# Mutating a nanobody against a rice Exo70 protein

The target was an Exo70 family exocyst subunit from Oryza, possibly a single domain of it: MIQQMLINFEDQLEKNSESFSDPSLRYQFLLNNSYFVREEFLEPSNYVYILPSGTTLKFMQYQEKYMLASWEPVLYCLQDKMPLWFPKHSSQLSRFKSEFQKTCTPHQKLWKVPNPRLRQKLREAITDKVITGYKRYLEDHPELEKCSSDLQDMEDMVNELFEG

The starting nanobody (VHH) was: QVQLQESGGGSVQAGGSLTLSCAASGYTISIYINGWFRQAPGKENEGVAAIYAGDDSTTYADSVKGRFTISRDNAKDTVYLRMNSLKPEDTAIYYCASMRYDFETGSETEYWGQGTQVTVSS

The two are predicted to dock like this:
């Protein structure tokens, strides 16, 4: 059955992914390979009724885990909610910008996402989590309002990801 | 359910070493700031060390710099405090904590352990 072959393929893909010790690389592998298979079977629509809802849920889980491993920690460099008696960590903004750059570099140079719909989907997820979160941070720190000029540069960097 | 559980406390002679552990369950520590705090008898709470999300950068109270090291193992959801060259002034109840600001909602989450006693005799 085609449905069972797809399930077996996804199970094998997950087993192969266990060779990656780095969760960012593991879920990059899972996303890129699983999306290719799903697109081949969604177009033409002849295979749409074969895909169980569980395979859609796995893809969404891979995306969530990729974001948690790769991009959410970048945003959380900005977090400074320690008790006030701790010296305020004056480097949160510089560490965020540094970590954002360091995360972008391998995704621009090494990891390629040949499918343009997946590429745009991942760029949108990164923008929605990281850049929107940074906007929220700037709203809470009005003394940093002039730093909002770097938002366009960051959006440009996100729009260059995955072309590698 | 969320829990933080400290371990590794105890009694030690001045100049000795201890390593405290803080095991987290029910959440993922990697996007939290994790820290150690202490309260000596009759004194206010003092922040000891913190490790930040992202690049795992650290800060220390001046009283412990060079003697204490905070670290974490995100795969085990465990935070450590290695304490060397202990002094009687380090005697306190040590608490671990995890703190997170949710950038989508503006809410703050704060989890605390129960505390573990460290006693340093001269």
């Amino acid at each position: 059955m085609i449905q069972q072959m797809l399930i077996n393929f996804e199970d094998q893909l997950e087993k192969n992914s266990e060779s990656f010790s780095d969760p960012s690389l593991r879920y990059q592998f899972l996303l890129n390979n699983s999306y290719f298979v799903r697109e081949e079977f969604l177009e033409p629509s002849n295979y749409v009724y074969i895909l169980p809802s569980g395979t859609t849920l796995k893809f969404m889980q891979y995306q969530e885990k990729y974001m948690l491993a790769s991009w959410e920690p970048v945003l959380y460099c900005l977090q400074d909610k320690m008790p006030l008696w701790f010296p305020k960590h004056s480097s949160q903004l510089s560490r965020f910008k540094s970590e954002f750059q360091k995360t972008c570099t391998p995704h621009q140079k090494l990891w390629k996402v040949p499918n343009p719909r997946l590429r745009q989907k991942l760029r949108e997820a990164i923008t929605d989590k990281v850049i929107t979160g940074y906007k929220r941070y700037l709203e809470d720190h009005p003394e940093l309002e002039k730093c909002s000029s770097d938002l366009q540069d960051m959006e440009d960097m996100v729009n260059e990801l995955f072309e590698g | 359910q969320v829990q933080l559980q400290e371990s590794g406390g105890g009694s030690v002679q001045a100049g000795g070493s201890l390593t405290l552990s803080c095991a987290a369950s029910g959440y993922t520590i990697s996007i939290y700031i994790n820290g150690w705090f202490r309260q000596a008898p009759g004194k206010e709470n003092e922040g000891v060390a913190a490790i930040y999300a992202g690049d795992d950068s650290t800060t220390y109270a001046d009283s412990v710099k060079g003697r204490f090291t905070i670290s974490r193992d995100n795969a085990k959801d465990t935070v450590y405090l290695r304490m060397n060259s202990l002094k009687p002034e380090d005697t306190a109840i040590y608490y671990c904590a995890s703190m997170r600001y949710d950038f989508e909602t503006g809410s703050e989450t704060e989890y605390w352990g129960q505390g573990t006693q460290v006693t340093v005799s001269s």

The site combined helical surfaces around target Y76, R95 and Y137 with a loop running from target Q79 to S90. The binder's CDR1 lay against target Y76 and the start of that loop, CDR2 reached target H89 and R95, and CDR3 spanned target K81 and the helix bearing Y137.

All structures and binding outcomes here were computed, not measured. Numbering is sequential along each chain rather than by an antibody scheme, and every mutation is in the binder.

## Design 1: Y101R

With Y101R swapped in, the nanobody was predicted to bind about as well as the starting design, which remained the running best. The tyrosine had packed against target Q79 and K81 and hydrogen-bonded to Y76, Q79 and D140, whereas arginine only grazed the loop. New contacts elsewhere, including a hydrogen bond from binder T59 to the target K88 backbone, may have compensated.

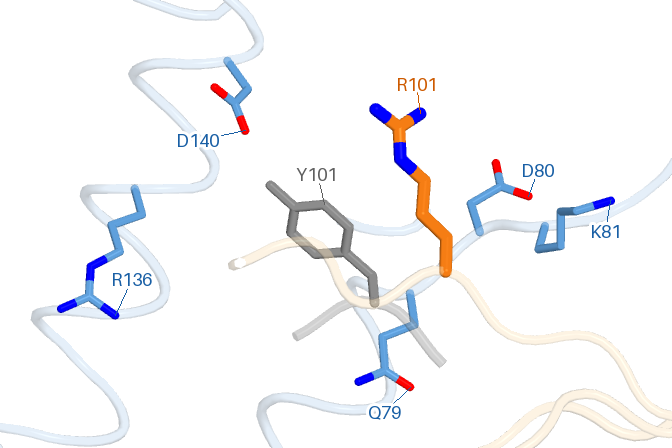
Y101R near target Q79, K81 and D140, with the old side chain gray, the new one orange and target residues blue. The close-ups each come from a single predicted structure, whose polar contacts are dashed; a bond that most other predictions lack is treated as absent in the text.

## Design 2: I33A

The predicted effect of I33A was strongly favorable for binding. In CDR1, isoleucine had rested on target Q79 and M82, while alanine sat against D80. Binder Y52 also gained packing with target D80 and R95, and binder A53 formed a backbone hydrogen bond to that aspartate. The smaller side chain probably let the target loop settle closer to CDR2. I33A was carried forward as the running best.

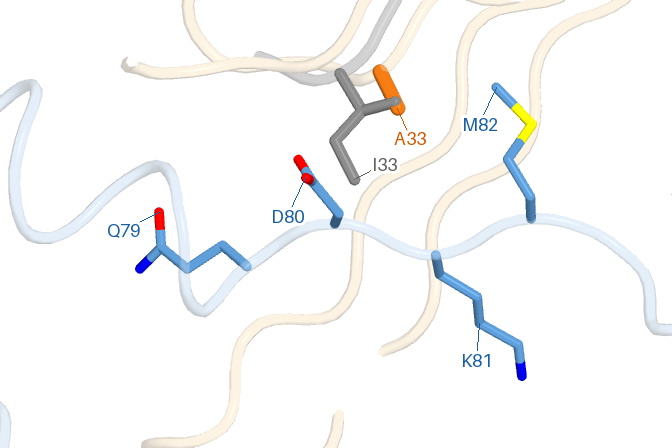
I33A beside target Q79, D80, K81 and M82.

## Design 3: A50W, T59L and F103Y

In predicted binding, the A50W, T59L and F103Y variant was badly impaired. Tryptophan extended its packing from target F86 to M82 and P83, but leucine, lacking a hydroxyl, lost threonine's hydrogen bond to the target K88 backbone. The new tyrosine gave up target G133 and R136. No single mutation could be blamed.

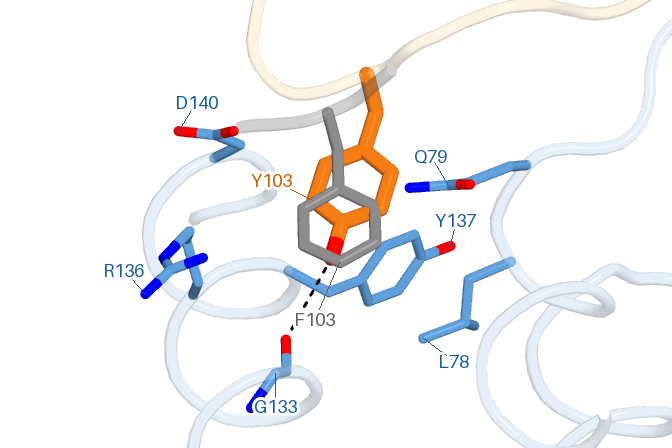
F103Y among target L78, Q79, G133, R136 and Y137.

## Design 4: E108Y

In models of the complex, E108Y bound far less favorably than the running best. The CDR3 glutamate had formed a salt bridge with target K81, and the variant could not be placed reliably. That charge pair, which tyrosine cannot supply, may help anchor CDR3.

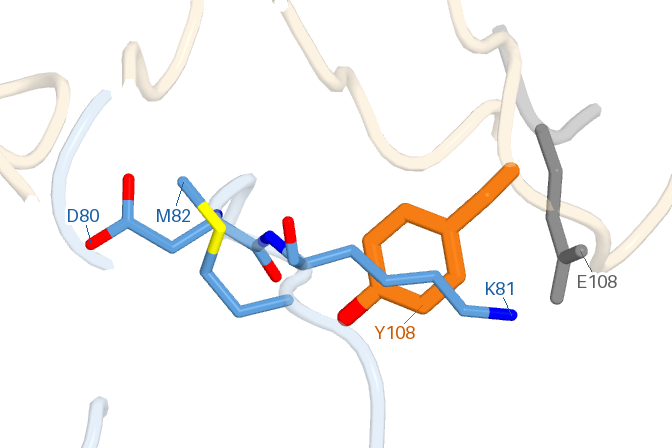
E108Y laid onto the earlier pose, beside target D80, K81 and M82.

## Design 5: G35M, S57D and F103K

Swapping in G35M, S57D and F103K gave a much weaker predicted binder, with no dependable pose. Binder G35 had skimmed target M82, binder S57 had hydrogen-bonded to target H89, and binder F103 had nestled among target L78, G133 and Y137. Burying lysine's charge there could be costly, though that was not tested separately.

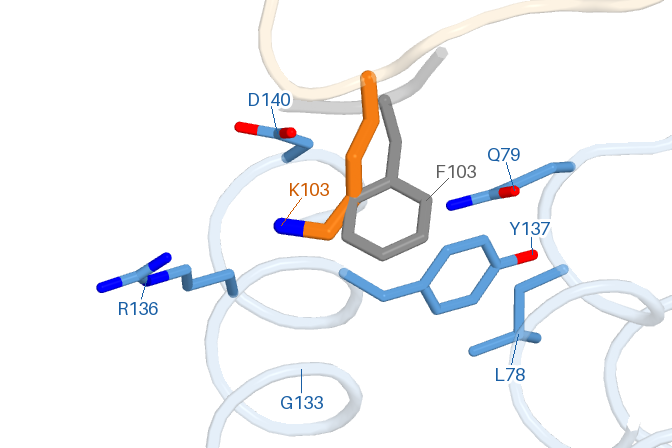
F103K with target L78, G133, R136 and Y137.

## Design 6: N34D, T59I and F103N

The computed effect of N34D, T59I and F103N was strongly unfavorable, and the binding geometry was uncertain. Binder N34 had only brushed target M82. Isoleucine lacks the hydroxyl suited to the target K88 backbone, and asparagine is a small, polar substitute for a ring against target L78 and Y137, so several causes were plausible.

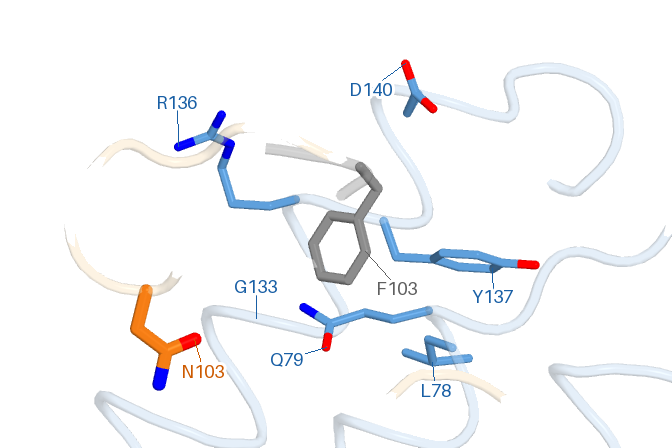
F103N laid onto the earlier pose, among target L78, G133 and Y137.

## Design 7: G54T, T58S and F103Y

Modelled binding was severely impaired in the G54T, T58S and F103Y variant. Threonine gained hydrogen bonding to target D80, serine lost a faint contact with target H89, and tyrosine moved from target L78, G133 and Y137 toward E72, L75 and Y76. Binder I31 also lost target Y76. The new hydrogen bonds apparently did not repay the disrupted packing.

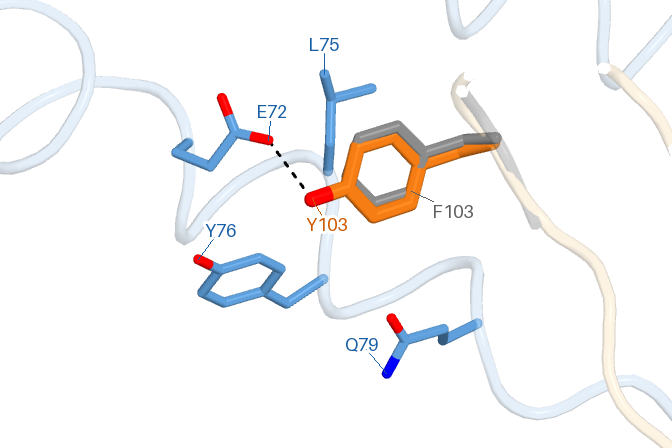
F103Y near target E72, L75, Y76 and Q79, with the old binder laid onto the new pose.

## Design 8: N34A

In the modelled complex, N34A bound less favorably than the running best. Both side chains made only glancing contact with target M82, yet the pose shifted. Binder A33 and Y52 lost target D80, and binder I31 slid from target Y76 toward L68, E72 and P73. The asparagine may therefore support the interface indirectly by shaping CDR1.

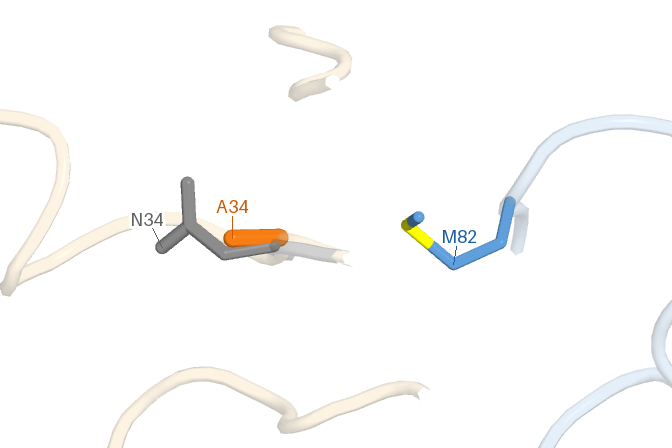
N34A near target M82, with the old binder laid onto the new pose.

## Design 9: G54L

With G54L, the nanobody ended up a far weaker binder in the prediction, lacking a trustworthy placement. This CDR2 glycine had lain just within reach of target P73, Y76, C77 and E99. There may be little room for a side chain, or the turn may need glycine's backbone freedom.

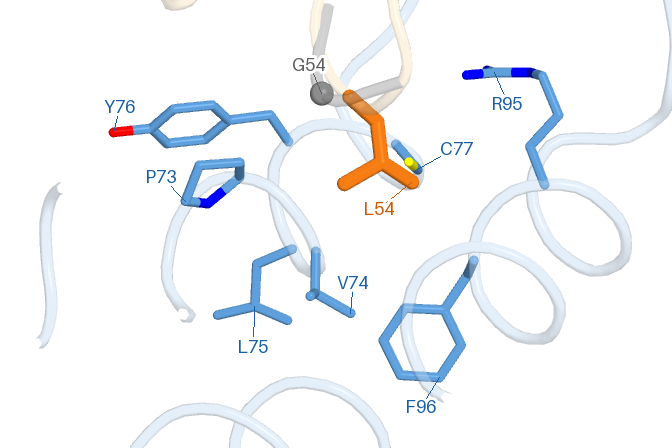
G54L laid onto the earlier pose, near target P73, Y76, C77 and R95.

## Design 10: N34G, Y52L and Y101M

Together, N34G, Y52L and Y101M were highly unfavorable for predicted binding, and no convincing complex emerged. Binder Y52 had packed against target D80, M82, H89 and R95, while binder Y101 had hydrogen-bonded to target D140. Losing those aromatic side chains could not be separated from altering binder N34, which had already proved sensitive.

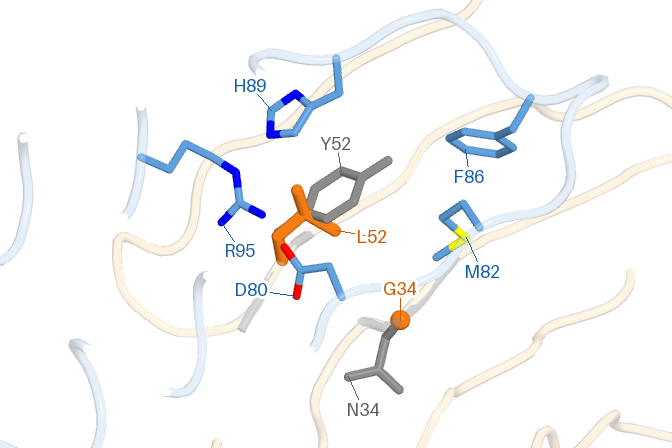
Y52L and N34G laid onto the earlier pose, with target D80, M82, H89 and R95.

## Design 11: G35F, G54E and M99Q

Binding-wise, the G35F, G54E and M99Q variant was predicted to be greatly impaired, its orientation unresolved. Large side chains replaced both glycines, including the one near acidic target E99. Polar glutamine replaced a methionine that had lain against target K81, M82 and P83. Crowding, repulsion or lost hydrophobic contact could each have contributed.

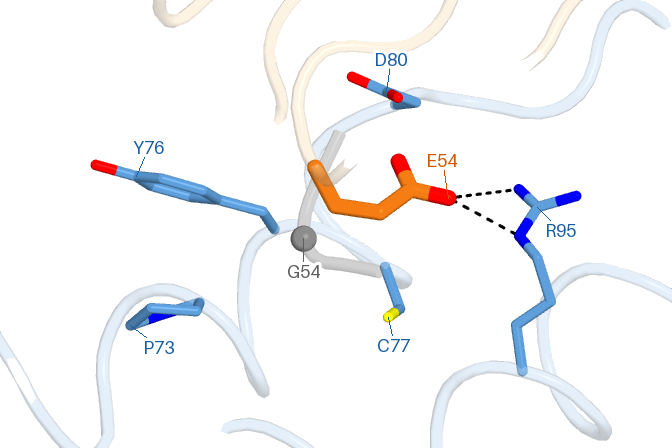
G54E near target P73, Y76, C77, D80 and R95.

## Design 12: D102T

In the computed complex, D102T bound much less favorably than the running best. Aspartate and threonine alike scarcely reached target Q79, although neighboring binder R100 lost its packing there. These contacts do not explain so large a drop.

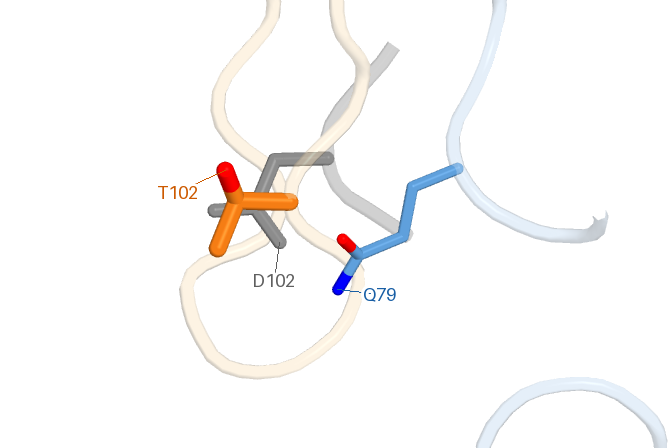
D102T beside target Q79.

## Design 13: I31L

Swapping in I31L left a much weaker predicted binder. Isoleucine had leaned on target Y76, and the leucine variant had no reliable docking geometry. The two residues share size and hydrophobicity, so side-chain shape may matter here.

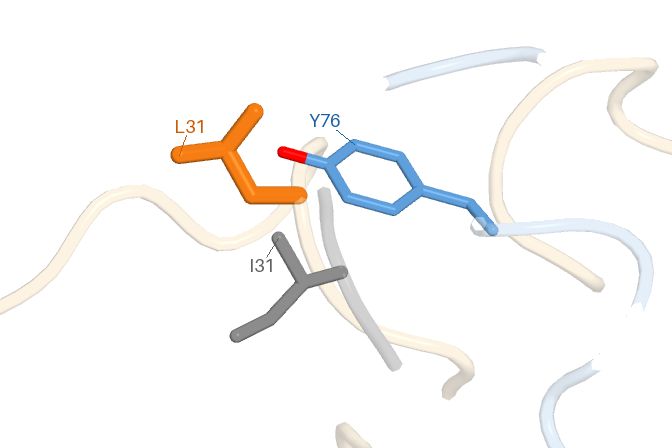
I31L beside target Y76.

## Design 14: A53N, D55Y and S57D

The modelled effect of A53N, D55Y and S57D on binding was sharply unfavorable, leaving the pose in doubt. In CDR2, alanine had contacted target Y76 and D80, aspartate had paired with target R95, and serine had hydrogen-bonded to target H89. Removing the salt bridge while adding bulk was a plausible cause.

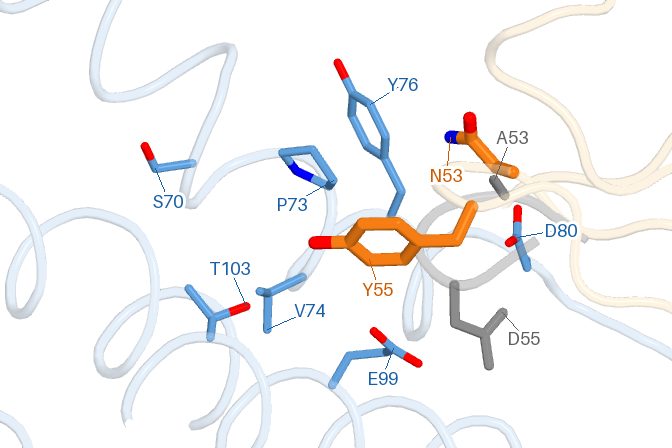
D55Y and A53N near target P73, Y76, D80 and E99.

## Design 15: G54Y, Y101E and F103N

Predicted binding was heavily impaired with G54Y, Y101E and F103N, and no placement was credible. The design replaced the sensitive CDR2 glycine, put an acid where tyrosine had bonded to target D140, and removed the ring against target L78 and Y137. Any of these might have been responsible.

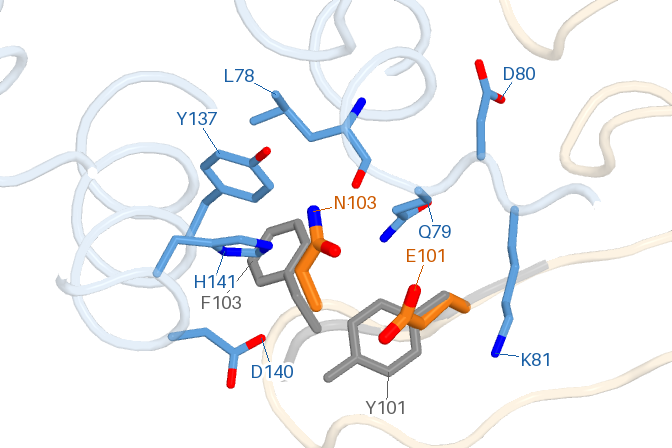
F103N and Y101E laid onto the earlier pose, with target L78, K81, Y137 and D140.

## Design 16: I31T, A33P and Y52R

Modelled with the target, the I31T, A33P and Y52R variant bound far less favorably than the running best, without a well-defined pose. Threonine offered less hydrophobic surface for target Y76, proline may have distorted CDR1 beside target D80, and arginine may have been repelled by target R95, which the tyrosine had contacted.

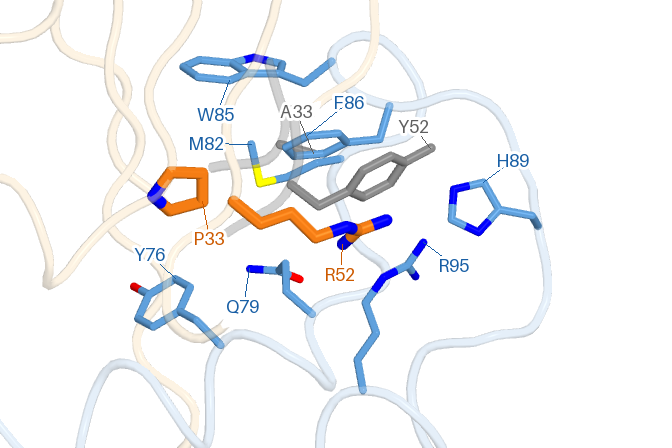
Y52R and A33P near target Q79, M82, F86, H89 and R95.

## Design 17: S30G, I31M and M99F

With S30G, I31M and M99F swapped in, the nanobody was predicted to be a stronger binder, and all three were kept. Position 30 still only brushed target Y76, and methionine preserved isoleucine's packing on that ring, perhaps because an unbranched chain adapts more readily than leucine. Phenylalanine retained target M82 and P83, a hydrophobic pair suited to an aromatic face, but lost K81.

Binder Y52 gained a hydrogen bond to the target K88 backbone and packing with S90, while binder Y52 and S57 both released target H89. The gain could not be assigned to one mutation.

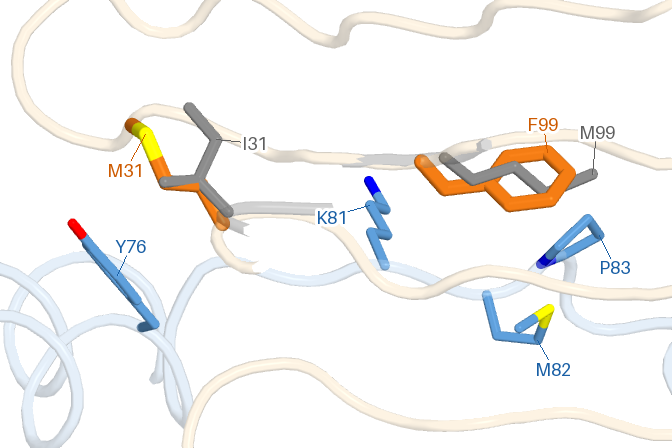
M99F and I31M with target Y76, K81, M82 and P83.

## The nanobody with S30G, I31M, I33A and M99F

The best design overall was: QVQLQESGGGSVQAGGSLTLSCAASGYTIGMYANGWFRQAPGKENEGVAAIYAGDDSTTYADSVKGRFTISRDNAKDTVYLRMNSLKPEDTAIYYCASFRYDFETGSETEYWGQGTQVTVSS

It was predicted to bind far better than the starting nanobody, though confidence in its modelled interface was only moderate.

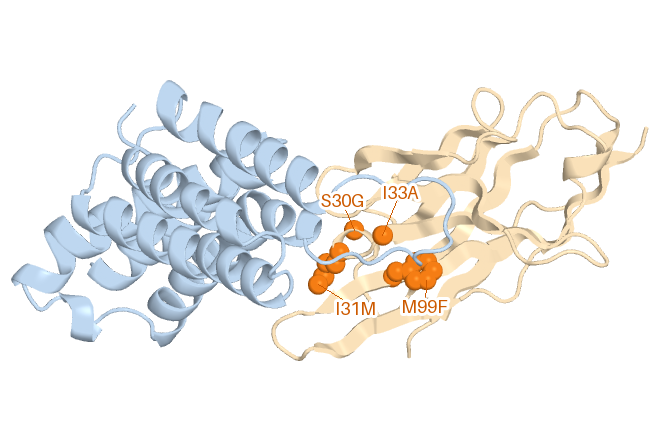
The whole final complex, with the target pale blue, the binder pale orange and side chains that differ from the start as orange spheres.

## What this target wants from a binder

The predictions favored a small residue at binder position 33, where alanine sat against target D80 and gave the only gain traced to a single mutation. They also favored hydrophobic packing: binder M31 or I31 on target Y76, binder F99 or M99 on target M82 and P83, and binder F103 among target L78, G133 and Y137, although F103 was never mutated alone.

The preferred design paired binder acids D55, D62, E104 and E108 with target R95, K88, R136 and K81, respectively, with only E108 tested individually. Binder Y52 and T59, both bearing hydroxyls, hydrogen-bonded to the target K88 backbone. Position 101 tolerated arginine, at least in the starting design.

The predictions argued against leucine at binder position 31, a side chain at 54, and trading the charge at 108 for tyrosine. They also favored keeping binder N34 and D102, which hardly contacted the target yet were costly to replace.